The binder covers a patch of phloem sap 13 kDa protein 1 formed mostly by loops, with helices and a strand at its margins. A tryptophan, a proline and a methionine offer nonpolar surface, while an aspartate and a glutamate offer negative charge and hydrogen-bond acceptors. The binder is an antibody Fv, examined here through a ranked series of mutants. All structures are computed, and each verdict rests on a predicted interface rather than a measured affinity.

Target sequence: MGSFFSSLVTPPPAGDDPNSAVVAAHSKATYDQQWEAAKSSGKLLVIDFSASWCGPCRFIEPAFKEMASRFTDVVFVKIDVDELADVAKTWKVEAMPTFVLAKGGKEVSRVVGAKKDELERKISMYISS

Starting design: VH: QVQLQESGPGLVKPSETLSLTCTVSGFSVDQNWWHWVRQAPGKGLEWLGVIYPGGFTEYNTPFTSRLTISVDTSKNQFSLKLSSVTAADTAVYYCARISVINASHWGQGTLVTVSS VL: EIVLTQSPDFQSVTPKEKVTITCRASQSIKKPLHWYQQKPDQSPKLLIKHTSTLESGIPSRFSGSGSGTDFTLTINSLEAEDAATYYCQQYKSMTWTFGQGTKLEIK

The two are predicted to dock like this:
Amino acid sequence: MGSFFSSLVTPPPAGDDPNSAVVAAHSKATYDQQWEAAKSSGKLLVIDFSASWCGPCRFIEPAFKEMASRFTDVVFVKIDVDELADVAKTWKVEAMPTFVLAKGGKEVSRVVGAKKDELERKISMYISS
Amino acid sequence: QVQLQESGPGLVKPSETLSLTCTVSGFSVDQNWWHWVRQAPGKGLEWLGVIYPGGFTEYNTPFTSRLTISVDTSKNQFSLKLSSVTAADTAVYYCARISVINASHWGQGTLVTVSS
Amino acid sequence: EIVLTQSPDFQSVTPKEKVTITCRASQSIKKPLHWYQQKPDQSPKLLIKHTSTLESGIPSRFSGSGSGTDFTLTINSLEAEDAATYYCQQYKSMTWTFGQGTKLEIK
């Protein structure tokens, strides 16, 4: 079932923002698609592991969206750990939010916690690396 | 492996501040979230609050005016302070790491008695 | 606040029996519910996370199910060491709550 049918029969999930450059991955397939696209293009991938019940996740979300709009050559993906727990476990996510920075199919760094200045500095560092 | 151990005074006078520390080994205190839970004698478990990496805290509603949770990264510890205690605050206090994704860990618990 | 009501409060059980403990939430939660075991003078031990995921090192006789408001912990062949108090705990909201507990004793 595609999102169009969800919109006609049920309202879309509350966490999606159609004006955002952040890709909300609600399925393994969407996550895999973004992973492969970033790997193929050589772009930095930033994965936000989040949950709807997580206060600090909501606190940093506007900054994450702003970074996605500004760092247009970086792929930004958001994963809800309650939807895609297997992906979160693969990346050994221990707390939320966790931001995994990956390039070439490999983790290059991560930021644990709602630390927006540290996240921006690390994204800037790994765009060129 | 992650291990947690509570420490602090076992006896606190009414109206004073209950202060406990949880020493974390096997994991960096700033790389996880940390909980305090208590259990009054013969009663059930009561969640007090949580501290997230980066210092964000959430407290159970009855405790918001009296409870502070903090982290000391240099000692790899996190702490609980509960002000203005009464006999109703007598309980076993547990520190815990509860992961929704991975393994969870609890301290052994420490009894704190509030008495004159 | 989400209130969790467990049933029963107390049950006397025989080894090798199937035991079922229920947890009813005052509001719909999807799957953010944990089950704990606590033996006397011990800290709680996580058994089941996220409704149905068995924690590492927990025997396979334990299982969890449910969604929405109704959740179940099942012990398929009770062993004497399973005598304990069992708690459900929700994390759907930012404030956790625990059920009041279910005490199992061996006959």

Binder residues carry H: for the heavy chain or L: for the light, and are numbered sequentially along each chain. Residues without a prefix belong to the target. Each mutant is compared with the parent sequence, the best design up to that point.

## Mutant 1: CDR-H1 and CDR-H3

H:Asn32Trp/H:Val100Phe is predicted to bind far worse and is set aside. In the parent sequence, H:Asn32 rests against Glu94 and H:Val100 against Trp53. The large rings may crowd these sites, but the mutant cannot be placed reliably, and neither mutation can be blamed alone.

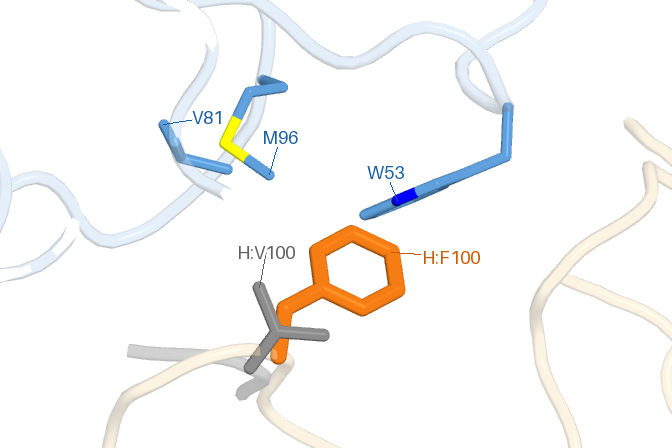
H:Val100Phe is laid onto the parent pose near Trp53, Val81 and Met96, with the old side chain gray, the new one orange and target residues blue. Here and below, any dashes link polar atoms that lie close in one sampled model; the text follows the consensus of the predictions, so the two can differ.

## Mutant 2: CDR-H2

H:Pro53His is also predicted to bind far worse and is dropped. The proline lies against Ala95 and Val112. Its compact, rigid ring probably suits these nonpolar neighbours and shapes the loop in a way that a larger, polar histidine cannot, although the mutant's own contacts are uncertain.

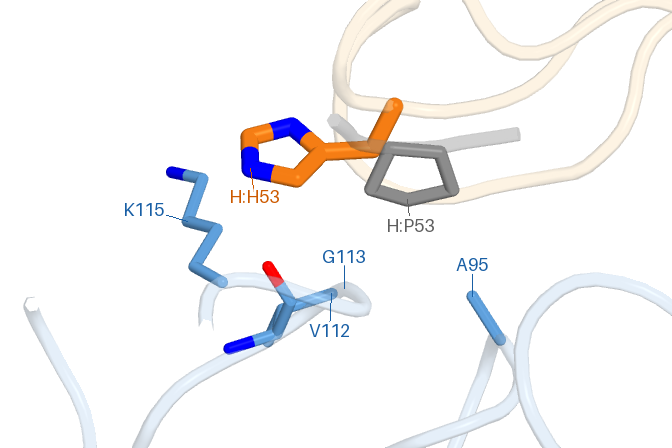
H:Pro53His is shown with Ala95, Val112, Gly113 and Lys115.

## Mutant 3: CDR-H2 and CDR-H3

With H:Gly54Arg/H:Ile101Leu, predicted binding is much worse, so the parent sequence stands. H:Gly54 only grazes Lys115, whereas H:Ile101 nestles among Val81, Ala88, Lys89, Val93 and Met96. Arginine could repel the lysine, or leucine's different branching could spoil the fit. No dependable pose emerges to distinguish these possibilities.

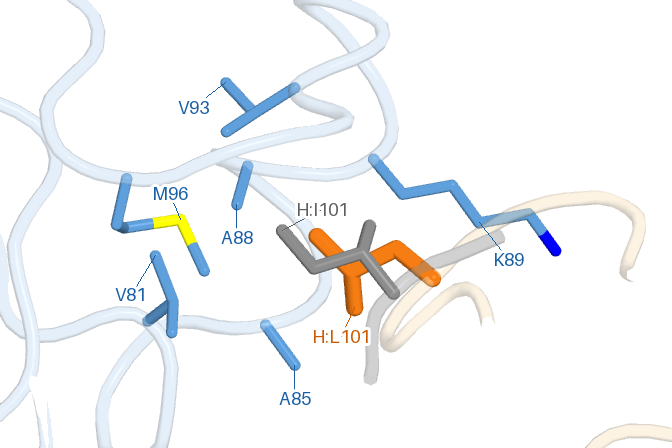
H:Ile101Leu appears among Val81, Ala88, Lys89, Val93 and Met96.

## Mutant 4: CDR-H2

H:Tyr52Phe leaves predicted binding essentially unchanged and is not adopted. The ring keeps its contact with Pro56 and adds Trp53 and Cys54, while H:Val100 loses Trp53. The tyrosine hydroxyl appears dispensable on this largely nonpolar surface.

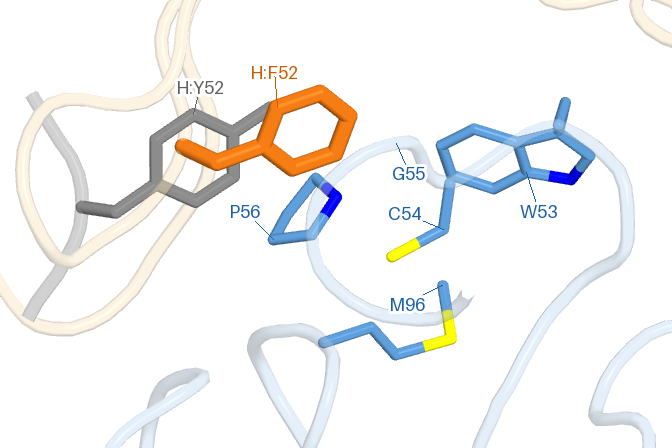
H:Tyr52Phe is drawn beside Trp53, Cys54 and Pro56.

## Mutant 5: CDR-H3

The H:Asn102Asp mutant is predicted to bind worse and is discarded. Asparagine lies against Glu94 and hydrogen-bonds to both that residue and the Val93 backbone. Aspartate has nearly the same shape, but lacks the amide donor and brings a negative charge close to Glu94. Lost bonds and repulsion are the likely causes. Contacts of H:Asn32 with Glu94 and L:His50 with Asp82 also disappear.

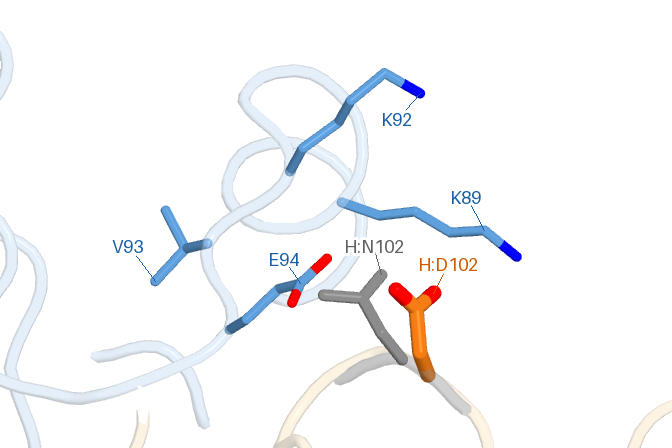
H:Asn102Asp is shown near Lys89, Val93 and Glu94.

## Mutant 6: CDR-H1 and CDR-L2

Worse binding is predicted for H:Asn32Leu/L:His50Pro, which is not kept. Leucine still touches Glu94, though its side chain offers the carboxylate no polar partner, and proline gives up the histidine's contact with Asp82. Elsewhere, H:Ile101 loses Val81 and H:Asn102 loses its bond to the Val93 backbone. Either mutation could be responsible.

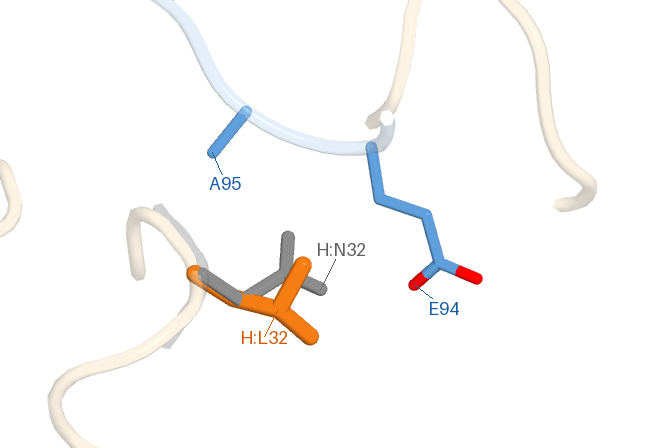
H:Asn32Leu appears beside Glu94 and Ala95.

## Mutant 7: CDR-L1

L:Pro32Leu is predicted to bind better and becomes the parent sequence. Proline scarcely reaches Asp82, whereas the longer leucine settles against it. L:Tyr91 also gains a hydrogen bond to Asp82. Closer engagement of this aspartate seems to outweigh the lost contact between H:Val100 and Trp53.

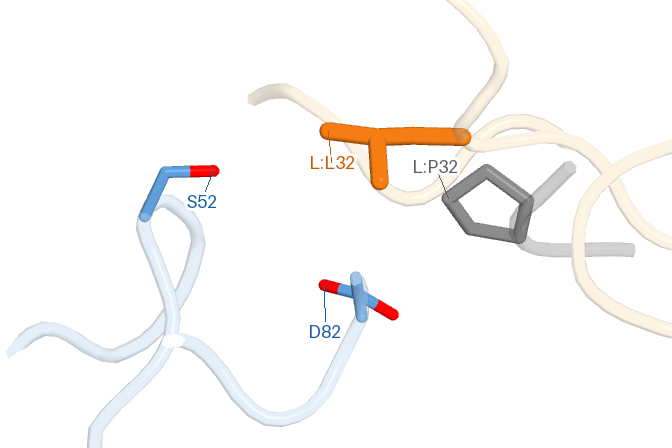
L:Pro32Leu is drawn with Ser52 and Asp82.

## Mutant 8: CDR-H2 and CDR-L3

For H:Tyr52Met/L:Lys92His, the prediction is better binding, and both mutations are carried forward. Methionine preserves the contact with Pro56, and histidine, like the lysine before it, merely brushes Trp53.

The contacts shift elsewhere. H:Trp33 gains Cys54 and a hydrogen bond to the Met96 backbone, and H:Val100 regains Trp53. In exchange, H:Pro53 loses Ala95, H:Ile101 loses Met96, and L:Tyr91 loses its bond to Asp82. Flexible methionine may let its neighbours settle differently, but its effect is not separated from the histidine's.

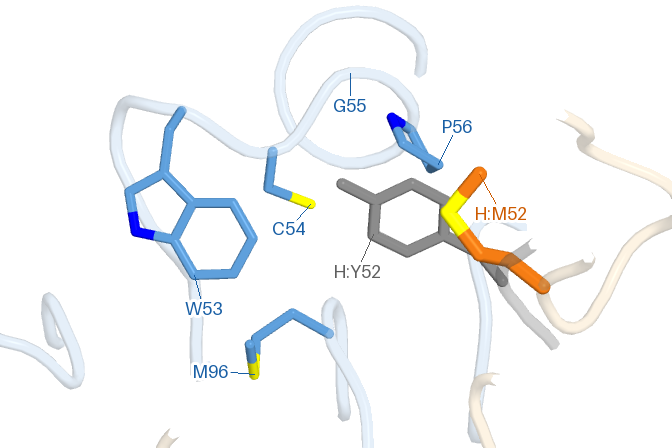
H:Tyr52Met is shown with Trp53, Cys54, Pro56 and Met96.

## Mutant 9: CDR-H3 and CDR-L1

H:Arg97Lys/L:Leu32His is predicted to bind better, and the pair enters the parent sequence. Lysine maintains arginine's salt bridge with Glu94. Histidine lies against Trp53 as leucine does, but replaces simple contact with Asp82 by a hydrogen bond. H:Asn32 and H:Asn102 pick up packing against Glu94, while L:Met94 trades Trp53 for Gly55 and L:Trp96 loses Trp53. A polar ring plausibly suits a site between an indole and a carboxylate, though either mutation may supply the gain.

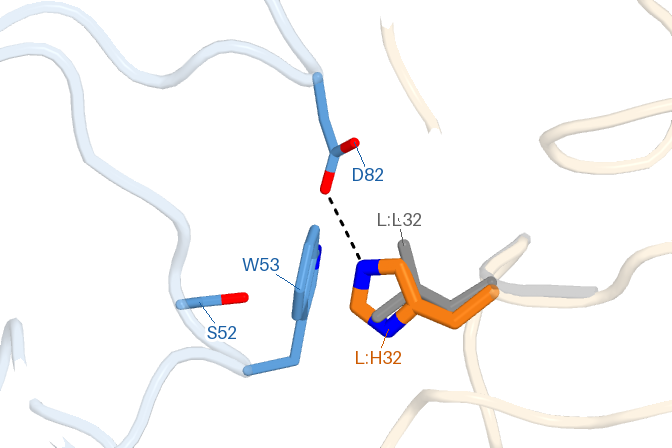
L:Leu32His appears near Ser52, Trp53 and Asp82, with the old binder laid onto the new pose.

## Mutant 10: CDR-H2

Predicted binding is worse with H:Gly54Gln/H:Phe56Tyr, so neither is retained. Glutamine makes fuller contact with Lys115 than glycine does, and H:Pro53 gains Gly113. However, phenylalanine spans Pro56, Phe59 and Ala114, while tyrosine keeps only Pro56. The hydroxyl may sit poorly in this nonpolar patch, or the loop may need glycine's backbone freedom.

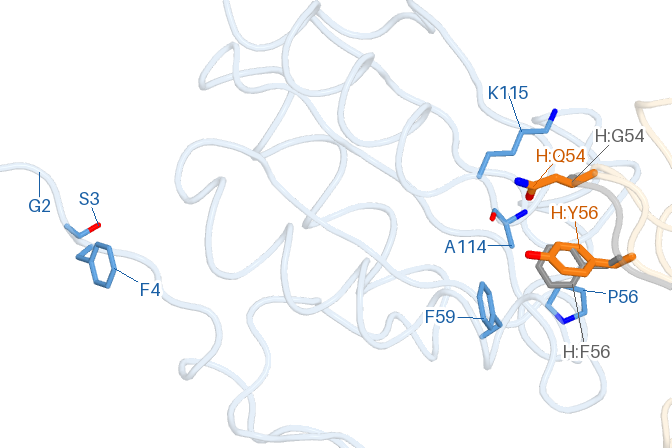
H:Gly54Gln/H:Phe56Tyr is drawn with Pro56, Phe59, Ala114 and Lys115.

## Mutant 11: CDR-L3

L:Met94Pro is predicted to bind about equally well, and the parent sequence stays. Methionine touches Cys54 and Gly55, while proline makes no lasting contact, suggesting that this packing contributes little.

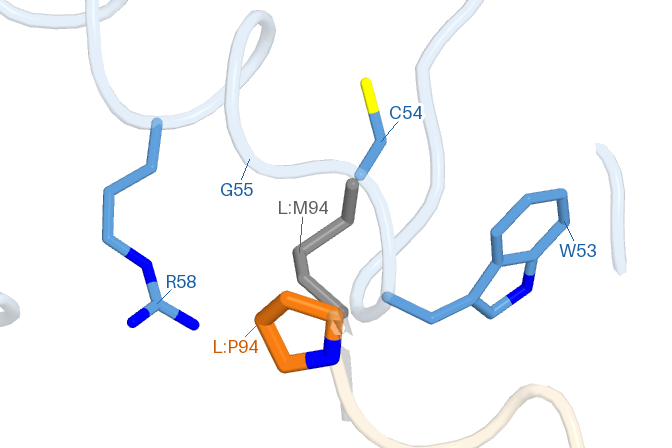
L:Met94Pro is shown near Trp53, Cys54, Gly55 and Arg58.

## Mutant 12: CDR-H1

H:Asp30Ile makes little difference to predicted binding and is left out. Neither side chain consistently reaches the target, which may explain why removing a charge is tolerated. Neighbouring H:Gln31 loses Val112 without evident cost.

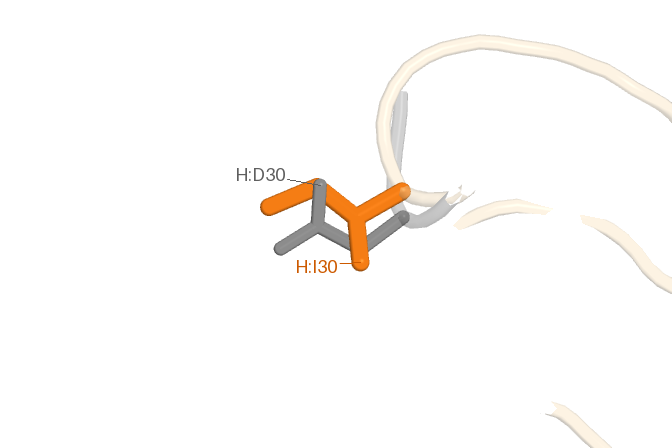
H:Asp30Ile is shown with no target residue close enough to draw.

## Mutant 13: CDR-H1 and CDR-H2

Similar binding is predicted for H:Trp33Asp/H:Gly55Asp, and the parent sequence is retained. Tryptophan contacts Trp53, Cys54, Ala95 and Met96 and hydrogen-bonds to the Met96 backbone, yet its replacement only skims Ala95. Neither H:Gly55 nor H:Asp55 engages the target steadily, and H:Asn32 loses Glu94. The contacts do not explain why so much can be lost with so little effect.

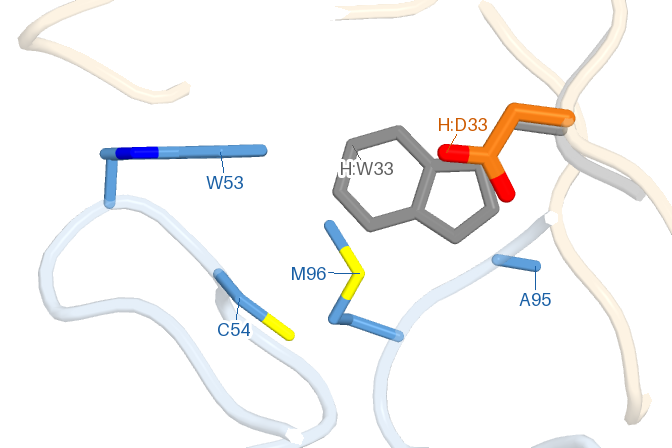
H:Trp33Asp appears with Trp53, Cys54, Ala95 and Met96.

## Mutant 14: CDR-L3

L:Thr95Val is neutral for predicted binding and is not taken up. A methyl replaces a hydroxyl of similar size, and neither residue has a persistent target contact, so the interface probably registers little change.

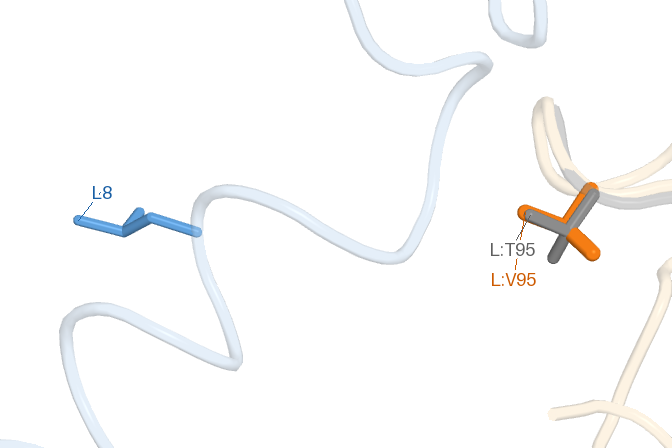
L:Thr95Val is drawn with Leu8.

## Mutant 15: CDR-H2 and CDR-H3

H:Glu58Phe/H:Asn102Tyr is predicted to bind much like the parent sequence and does not replace it. Glutamate has no stable contact, but phenylalanine reaches Leu8, Val9 and Pro56. Nearby, L:His92 meets Pro11, and L:Met94 gains packing and a backbone hydrogen bond with Val9. Tyrosine keeps asparagine's bond to the Val93 backbone and lies against Lys89, Val93 and Glu94, but forfeits the hydrogen bond to Glu94. H:Ile101 also loses Ala88 and Val93. The gains and losses may cancel.

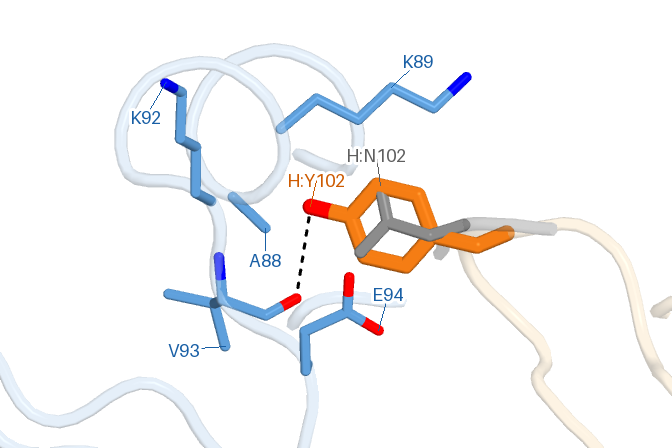
H:Asn102Tyr is shown among Ala88, Lys89, Val93 and Glu94.

## What the target asks of a binder

Mutant 9 is the best design overall. It carries H:Tyr52Met/H:Arg97Lys/L:Pro32His/L:Lys92His and is predicted to bind far better than the start, with a confidently modelled interface.

Final design: VH: QVQLQESGPGLVKPSETLSLTCTVSGFSVDQNWWHWVRQAPGKGLEWLGVIMPGGFTEYNTPFTSRLTISVDTSKNQFSLKLSSVTAADTAVYYCAKISVINASHWGQGTLVTVSS VL: EIVLTQSPDFQSVTPKEKVTITCRASQSIKKHLHWYQQKPDQSPKLLIKHTSTLESGIPSRFSGSGSGTDFTLTINSLEAEDAATYYCQQYHSMTWTFGQGTKLEIK

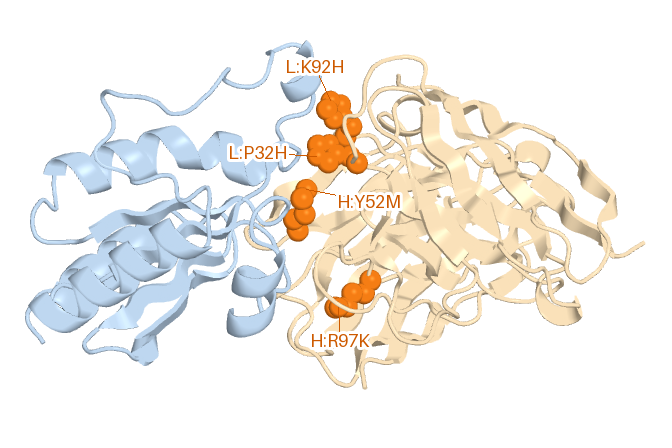
The final complex shows the target in pale blue and the binder in pale orange, with side chains that differ from the start as orange spheres.

The predictions favor complementary partners for the two acidic residues. Glu94 is met by a positive side chain at H:97 and a neutral hydrogen-bond donor at H:102, which also bonds to the Val93 backbone. Asp82 is best served by a residue at L:32 that reaches it, such as leucine or histidine.

On the nonpolar surface, the favored design has proline at H:53, methionine at H:52, phenylalanine at H:56, valine at H:100 and isoleucine at H:101. Only the proline is supported by a single mutation; the other preferences are inferred from pairs. H:Trp33 and L:Met94 appear more replaceable than their contacts suggest.

The predictions argue most directly against histidine at H:53 and a negative charge at H:102. Less certainly, they discourage enlarging H:Gly54, placing proline at L:50, or exchanging the small, polar H:Asn32 for a hydrophobic side chain beside Glu94.